# Reading a minibinder's interface with glutathione peroxidase

The starting design is a 63-residue helical minibinder set against glutathione peroxidase from Planctomycetes bacterium Poly30. Every structure and binding effect described here is computed, not measured.

Target sequence: MRYLTLAAPAALLILASCGSPASPGETEGASSPASSEATQPEARSTEASMTLPEIPSESVYALSMNTLGGEPVDLSKYAGKVTVFVNVASKCGYTPQYADLQKLSEELGGEDFALVGIPSNDFGGQEPGTAEEIQAFCSENYGVTFDMLEKVGTKEGDSAIFDALATMTGKRPGWNFCKYVVSKDGTSALFFESKAKPTGPELRGAIDKMASL

Starting design: SEERRAELRARAERLAALAEAGDRAATIEFFYEVMDLFDSPEMDREFAEFLDPYREEVYRLVR

The predicted pose of the binder on its target:
């Protein structure tokens, strides 16, 4: 049975970030630089707390991509956070992991942590849909509110993000729902296979480790 | 094999039954037990196929 048949009671959070083009790039980064009052009244302490560490050129946070909704985004918005990147797919046996990925994002999300989904069709053809179809699936089925980026390939040369993550870890995803726990400056990461539970002790331990650095 | 497929189908049906009963923790725990059995991409694809008719039951827990 195809999923599209019952959107109506799915008036559940279809406005979730996964399905909304109002992703952080629009609301957080899109504010005019003129509102950077940090240049006027806030003393050096405010400016210092607004200045992020210099982003090394090899950092995953030096990259630019599009959101799943097609809006440009600089990954520098994640600088200073422990960030978990997950390659995702809508038609995978692991897809119910979205429930605990969302739970993890709700528990830890904020100034210090981000969870980011990156759709890919590389494994079993299990993400064949358009961006719009993927957005609808995430919001209608799992209430996903964490950031979702554009669908990309994971093999060497297919995308800068997975090339960077592979350089940091020596690992590319071998299947859907692999996880990369990335340091605050975006230059180091720990890799986890598909079976690593989003709320399990291995992933949480890696998040805590990266947070303490 | 047809025996393995029958076992996966039964597990998908049981997962759906747990989800319909409304026990989120038991449903997620059982899902992870099934996930631990995956030994190939084919097993993943078969489980996803068997779970598809029960999407509403399984996905209701995450709303």
């Amino acid at each position: 049975m195809r999923y599209l048949t019952l959107a109506a009671p799915a008036a559940l959070l279809i406005l979730a970030s996964c399905g909304s083009p109002a992703s952080p790039g629009e609301t957080e980064g899109a504010s005019s630089p003129a509102s950077s009052e940090a240049t006027q009244p806030e003393a050096r302490s405010t400016e210092a707390s607004m200045t992020l560490p210099e982003i090394p050129s090899e950092s995953v946070y030096a990259l630019s991509m599009n959101t799943l909704g097609g809006e440009p985004v600089d990954l520098s918005k994640y600088a200073g956070k422990v960030t978990v990147f997950v390659n995702v797919a809508s038609k995978c046996g692991y897809t119910p992991q979205y429930a605990d990925l969302q739970k993890l994002s709700e528990e830890l999300g904020g100034e210090d942590f981000a969870l980011v989904g990156i759709p890919s069709n590389d494994f079993g053809g299990q993400e064949p849909g358009t961006a719009e179809e993927i957005q609808a699936f995430c919001s209608e089925n799992y209430g996903v509110t964490f950031d979702m980026l554009e669908k990309v390939g994971t093999k060497e040369g297919d995308s800068a993000i997975f090339d960077a993550l592979a350089t940091m870890t020596g690992k590319r995803p071998g299947w859907n729902f692999c996880k990369y726990v990335v340091s605050k400056d975006g230059t180091s990461a720990l890799f986890f296979e598909s079976k690593a539970k989003p709320t399990g002790p291995e992933l949480r331990g890696a998040i805590d480790k990266m947070a303490s650095l | 094999s047809e025996e393995r497929r029958a076992e996966l189908r039964a597990r998908a049906e049981r997962l759906a039954a747990l989800a319909e009963a409304g026990d989120r923790a038991a449903t997620i725990e059982f899902f992870y037990e099934v996930m631990d059995l995956f030994d190939s991409p084919e097993m993943d694809r078969e489980f996803a196929e068997f779970l598809d008719p029960y999407r509403e039951e399984v996905y209701r827990l995450v709303r």

From binder helix 2, F31 and M35 rest against target Y94 and Q97, while Y32 hydrogen-bonds to target D100. Binder D36 and F38 make backbone hydrogen bonds with target K195. In helix 3, P41 and D44 meet target W175, and A48 meets target C92. In helix 4, Y59 and V62 lean on target Y142.

Each candidate carries substitutions in the template, meaning the best binder so far.

## 1. Position 28

Problem: Would I to L at position 28, in helix 2, be a gain or a loss for binding?

Solution: A predicted gain. I28 only grazes target D100, whereas L28 settles against target A99, and binder Y59 picks up target T95. Leucine branches farther from the backbone, which may suit both the helix and the reach to alanine's methyl group. This candidate becomes the template.

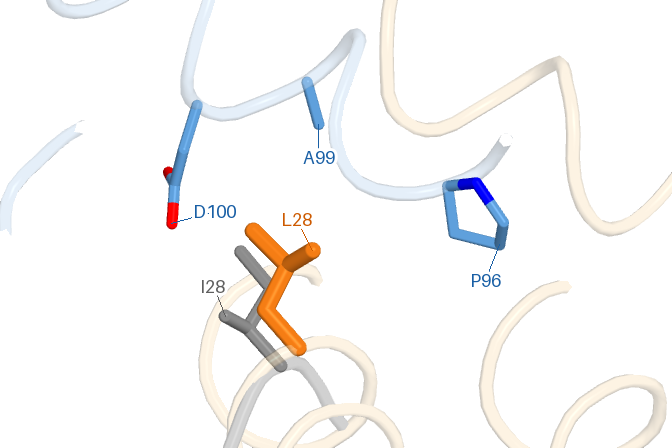
I to L at position 28 near target P96, A99 and D100, with the old side chain gray, the new one orange and target residues blue. Each close-up shows one of several predicted models, with close polar atoms joined by dashes; some don't hold up in repeat predictions, and the text doesn't count them.

## 2. Positions 40 and 62

Problem: Would a candidate with S to P at loop position 40 and V to L at position 62, in helix 4, outcompete the template?

Solution: No, it is predicted to lose. P40 gains contact with target Y94 and W175, but the binder sits differently. L62 meets target P96 instead of the patch around A99 and Y142, and binder F31 leaves target Y94 and Q97. Those losses may outweigh the gains, though neither substitution can be singled out. The template stands.

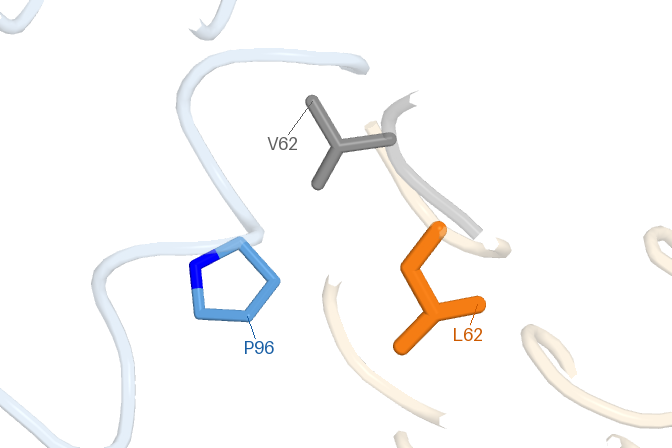
V to L at position 62 beside target P96, with the old binder laid onto the new pose.

## 3. Positions 41 and 47

Problem: Is a candidate with P to S at position 41 and F to W at position 47, both in helix 3, better, worse or tied?

Solution: Far worse, by prediction, with no reliable placement on the target. In the template, P41 lies against target W175 and F47 against target G93. Serine offers the indole less nonpolar surface, and tryptophan may be too bulky beside the target backbone. Both are dropped.

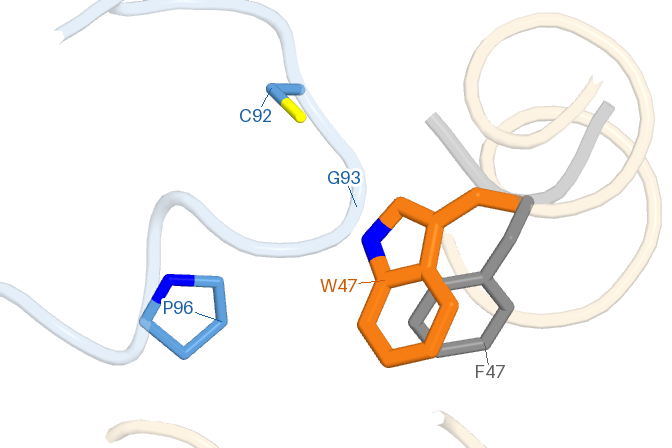
F to W at position 47, with target C92, G93 and P96.

## 4. Position 38

Problem: Would F to M at loop position 38 help or hurt binding?

Solution: It is predicted to hurt. F38 covers target G93 and Y94 and makes a backbone hydrogen bond with target K195. The candidate has no dependable bound structure, so its contacts cannot explain the loss. Flexible methionine may support this loop less well in the present template, which is retained.

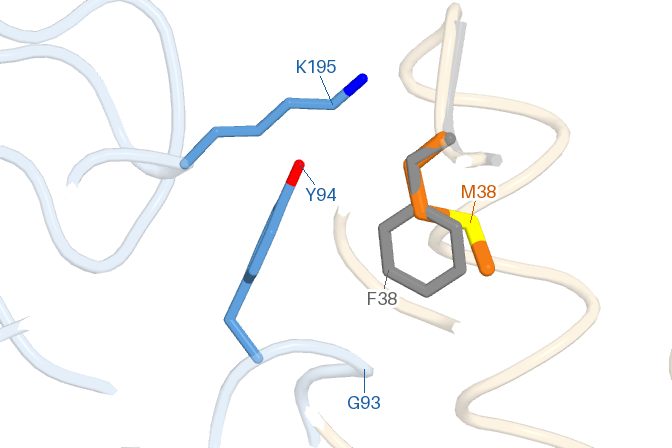
F to M at position 38, overlaid on the template's pose near target G93, Y94 and K195.

## 5. Positions 31 and 48

Problem: Would F to L at position 31, in helix 2, with A to V at position 48, in helix 3, beat the template?

Solution: No, it is expected to lose badly, and its placement is uncertain. F31 spans target Y94, P96 and Q97, a surface that leucine may cover poorly. A48 sits against target C92, where branched valine may not fit. Either could be responsible, and neither is kept.

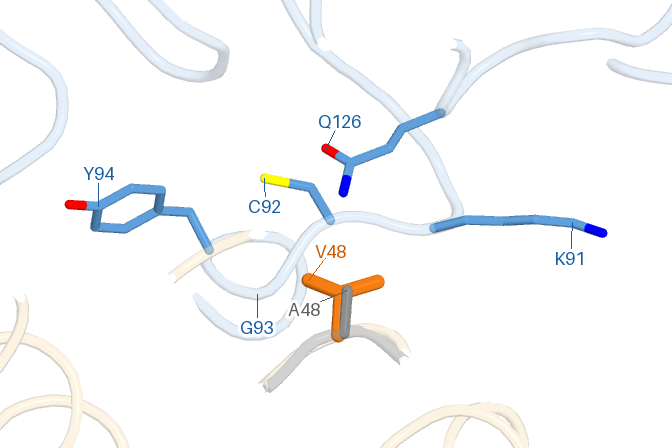
A to V at position 48, overlaid on the template's pose near target K91, C92 and G93.

## 6. Positions 45 and 62

Problem: Which tag fits R to M at position 45, in helix 3, together with V to L at position 62: better, worse or tie?

Solution: Better, as modelled. M45 keeps arginine's contact with target W175 and adds target G124, plausibly helped by its uncharged chain. L62 narrows valine's broad contact to target Y142. Binder R63 gains target Y142 and G143, and a like-charge encounter between binder R55 and target K91 eases, although L28 loses target A99. Credit cannot be divided, and both substitutions enter the template.

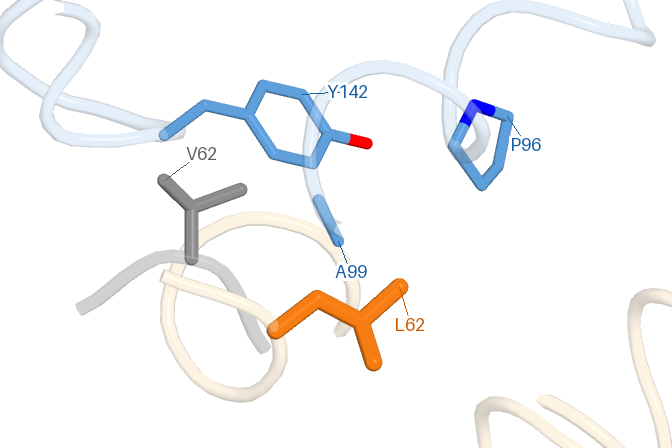
V to L at position 62 near target P96, A99 and Y142, with the old binder laid onto the new pose.

## 7. Positions 38 and 61

Problem: Would F to M at position 38 with L to V at position 61, in helix 4, be a gain or a loss?

Solution: A computed gain. M38 gives up target G93 but keeps Y94 and the backbone bond to K195. Binder D44 gains a hydrogen bond to the target Y94 backbone. Neither residue at 61 holds a contact with the target. Since M38 alone lost in candidate 4, its effect seems to depend on V61 or the changed template. Both carry forward.

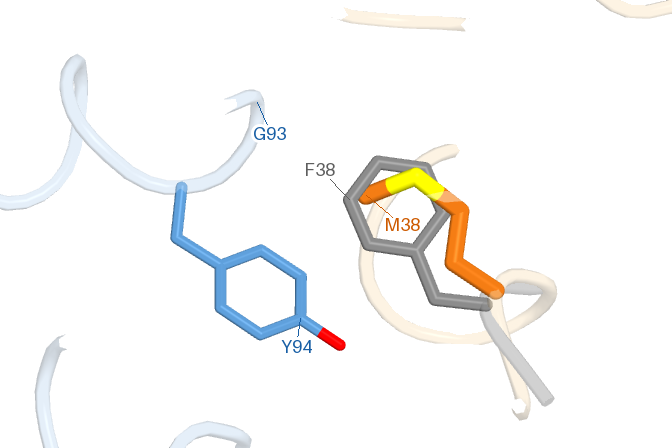
F to M at position 38 beside target G93 and Y94.

## 8. Positions 20 and 51

Problem: Would E to D at position 20, in helix 1, with L to K at position 51, in helix 3, outcompete the template?

Solution: No, it is predicted to fall far behind, without a trustworthy docked structure. E20 makes no lasting target contact, and L51 just brushes target P96. Aspartate may weaken the helix, or lysine may bring charge into a sheltered spot. Both are discarded.

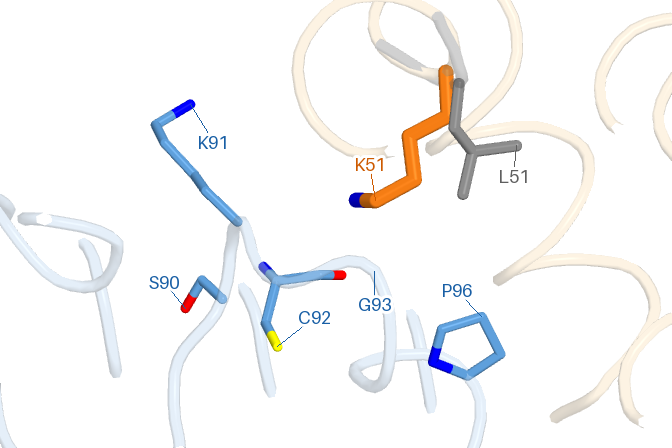
L to K at position 51, overlaid on the template's pose near target K91, G93 and P96.

## 9. Position 51

Problem: Is L to Q at position 51 better, worse or a tie?

Solution: About a tie, by prediction. A faint touch on target P96 becomes one on target G93. Binder D39 gains a salt bridge with target K195, while A48 loses target C92 and L62 loses target P96. These changes may cancel, and this marginal position seems to tolerate a neutral polar group. The template keeps L51.

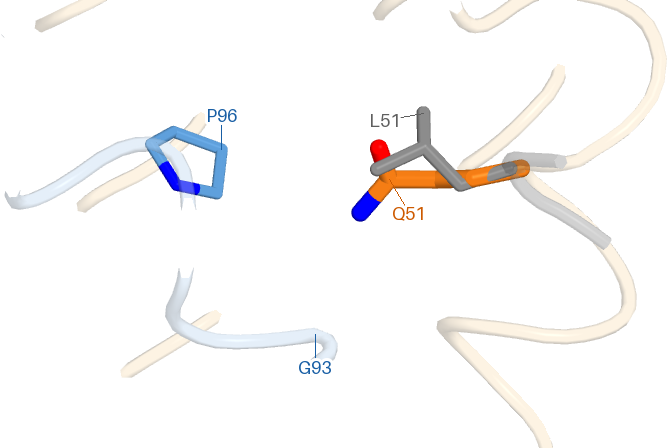
L to Q at position 51, with target G93 and P96.

## 10. Positions 44 and 55

Problem: Would D to G at position 44, in helix 3, with R to F at position 55, in helix 4, be a gain or a loss?

Solution: A large predicted loss, leaving the binding mode unresolved. D44 hydrogen-bonds to target Q126, W175 and the backbone of G93 and Y94. Glycine cannot replace that carboxylate and tends to loosen helices. Phenylalanine also removes R55's bonds to the target K91 and C92 backbone. D44 is a likely cause but is not isolated. The template is unchanged.

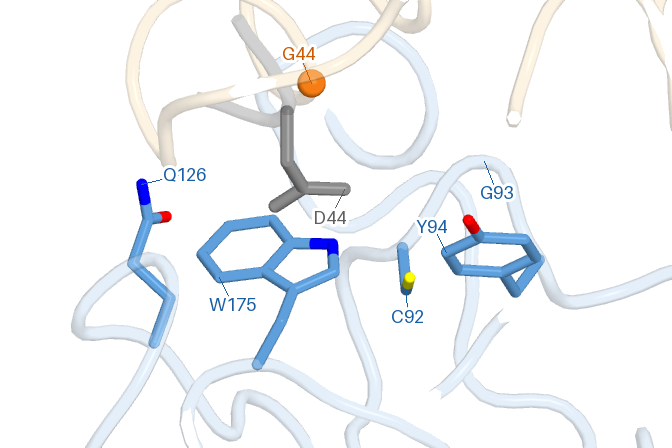
D to G at position 44 among target G93, Y94, Q126 and W175.

## 11. Positions 28 and 62

Problem: Would L to V at both positions 28 and 62 outcompete the template?

Solution: No, it is expected to do much worse, and no convincing complex emerges. L28 skims target P96, A99 and D100, while L62 rests on target P96 and Y142. Shortening both may undermine this edge of the interface, although earlier templates accommodate V62. Both leucines stay.

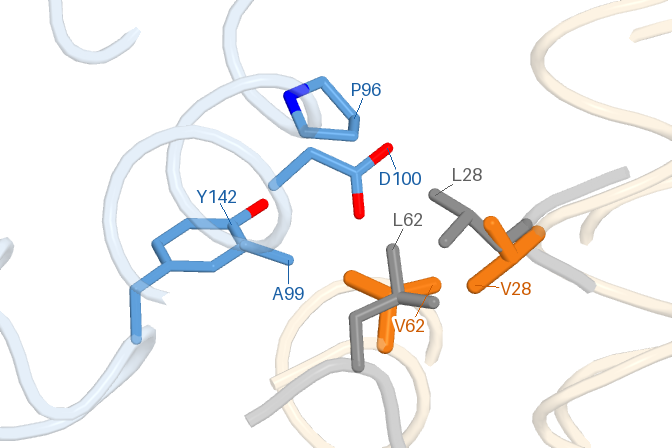
L to V at positions 28 and 62, with target P96, A99, D100 and Y142.

## 12. Position 55

Problem: How should R to S at position 55 be tagged: better, worse or tie?

Solution: Better, in the prediction. R55 hydrogen-bonds to the target K91 and C92 backbone, whereas S55 has no persistent contact, and binder M45 loses target G124. The contacts do not explain the gain. Perhaps holding a long, positive side chain beside target K91 costs more than its bonds return. S55 joins the template.

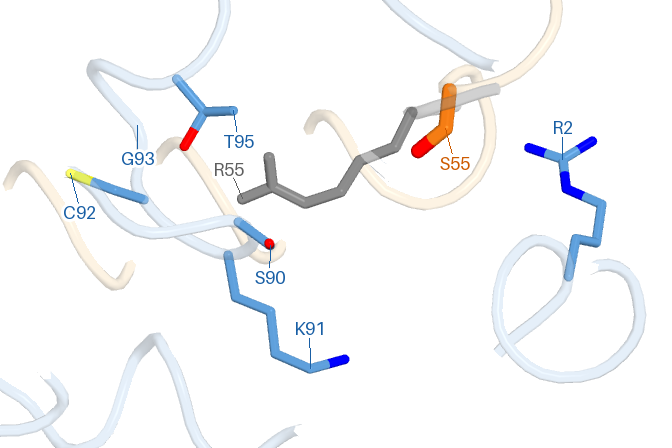
R to S at position 55 near target K91, C92 and G93.

## 13. Position 59

Problem: Would Y to F at position 59 be a gain or a loss?

Solution: A modelled loss. Both rings lie against target F137, N141 and Y142, so the contacts leave this unexplained. Tyrosine's hydroxyl may suit the partly polar surroundings. Y59 remains.

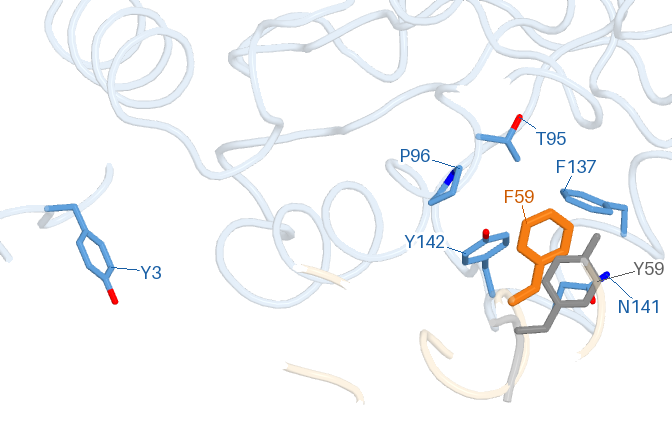
Y to F at position 59 against target F137, N141 and Y142.

## 14. Positions 47 and 58

Problem: Would F to K at position 47 with V to D at position 58, in helix 4, beat the template?

Solution: No, it is predicted to lose heavily, with no credible placement. F47 covers target G93, and V58 lightly touches target Y142. Charges at these nonpolar positions could disturb the interface or the binder's own core. Neither is adopted.

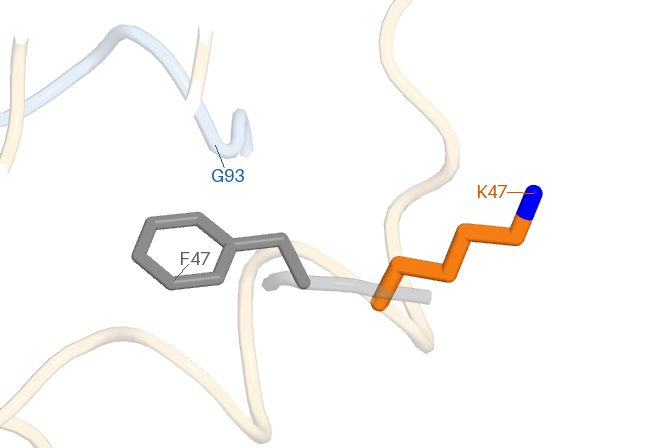
F to K at position 47, overlaid on the template's pose beside target G93.

## 15. Position 59

Problem: Does Y to W at position 59 come out better, worse or tied?

Solution: Far worse, as computed. W59 keeps target N141 and Y142 but loses F137. The larger indole, which also lacks tyrosine's hydroxyl, probably fits this patch poorly. The template holds.

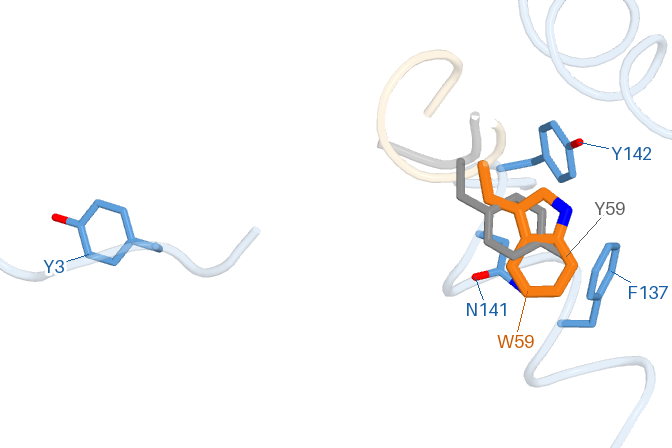
Y to W at position 59, with target F137, N141 and Y142.

## 16. Positions 31 and 59

Problem: Would F to M at position 31 with Y to W at position 59 be a gain or a loss?

Solution: A large predicted loss. M31 retains target P96 but loses Y94 and Q97. W59 keeps tyrosine's partners and adds a hydrogen bond to target Y142, while binder M35 loses target K195 and L62 loses Y142. Because W59 alone already fares badly, M31's share is unclear. Both are set aside.

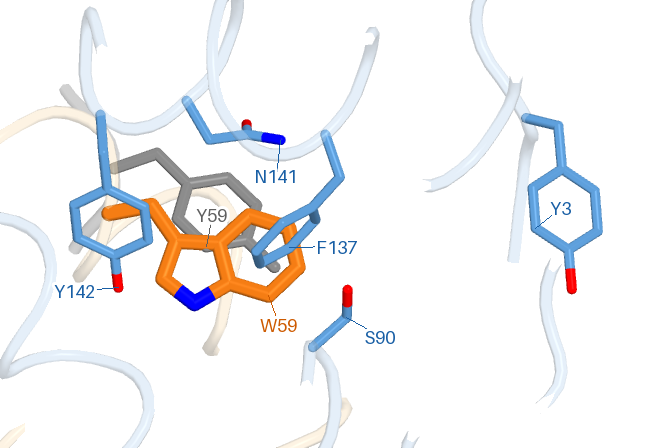
Y to W at position 59 near target F137, N141 and Y142.

## 17. Positions 52 and 57

Problem: Would D to E at position 52, in helix 3, with E to A at position 57, in helix 4, outcompete the template?

Solution: Yes, it is predicted to. Neither position engages the target before or after, so contacts offer no explanation. Glutamate and alanine each favor helices more than the residues they replace, which may steady the fold. Both are kept.

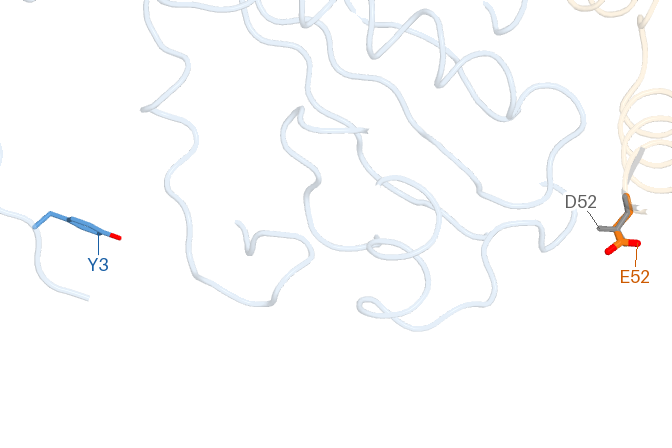
D to E at position 52, with target Y3.

## What the predictions favor

Candidate 17 is the best overall, with a confidently modelled interface and far better predicted binding than the start. It carries L28, M38, M45, E52, S55, A57, V61 and L62.

Final design: SEERRAELRARAERLAALAEAGDRAATLEFFYEVMDLMDSPEMDMEFAEFLEPYSEAVYRVLR

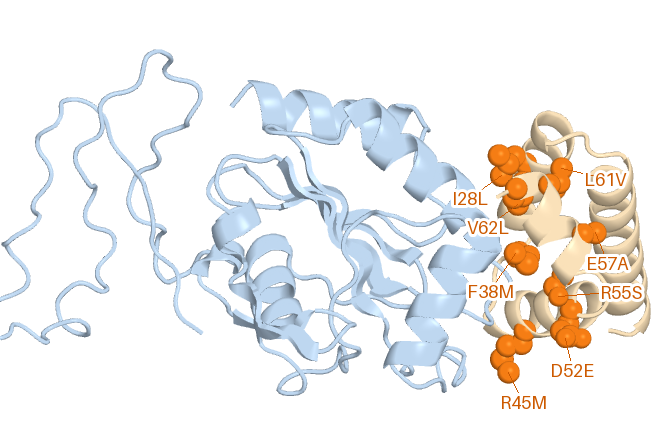
The final complex, with the target pale blue, the binder pale orange and side chains that differ from the start as orange spheres.

The predictions favor nonpolar cover around target Y94, supplied by aromatic F31 and flexible M35 and M38. Binder Y32 bonds to target D100, and D36 and M38 make backbone bonds with target K195. Along the target loops, the favored arrangement has P41 against W175, the D44 carboxylate bonding to G93, Q126 and W175, F47 over G93, and small A48 beside C92. Most of these preferences rest on contacts or paired substitutions.

Single substitutions give firmer evidence: leucine over isoleucine at binder position 28, serine over arginine at 55, and tyrosine over phenylalanine or tryptophan at 59, where L62 joins it against target Y142.

The predictions caution against replacing Y59, stripping D44, shrinking F31, enlarging A48 or F47, and putting charges at 47, 51 or 58, although only the first is tested alone.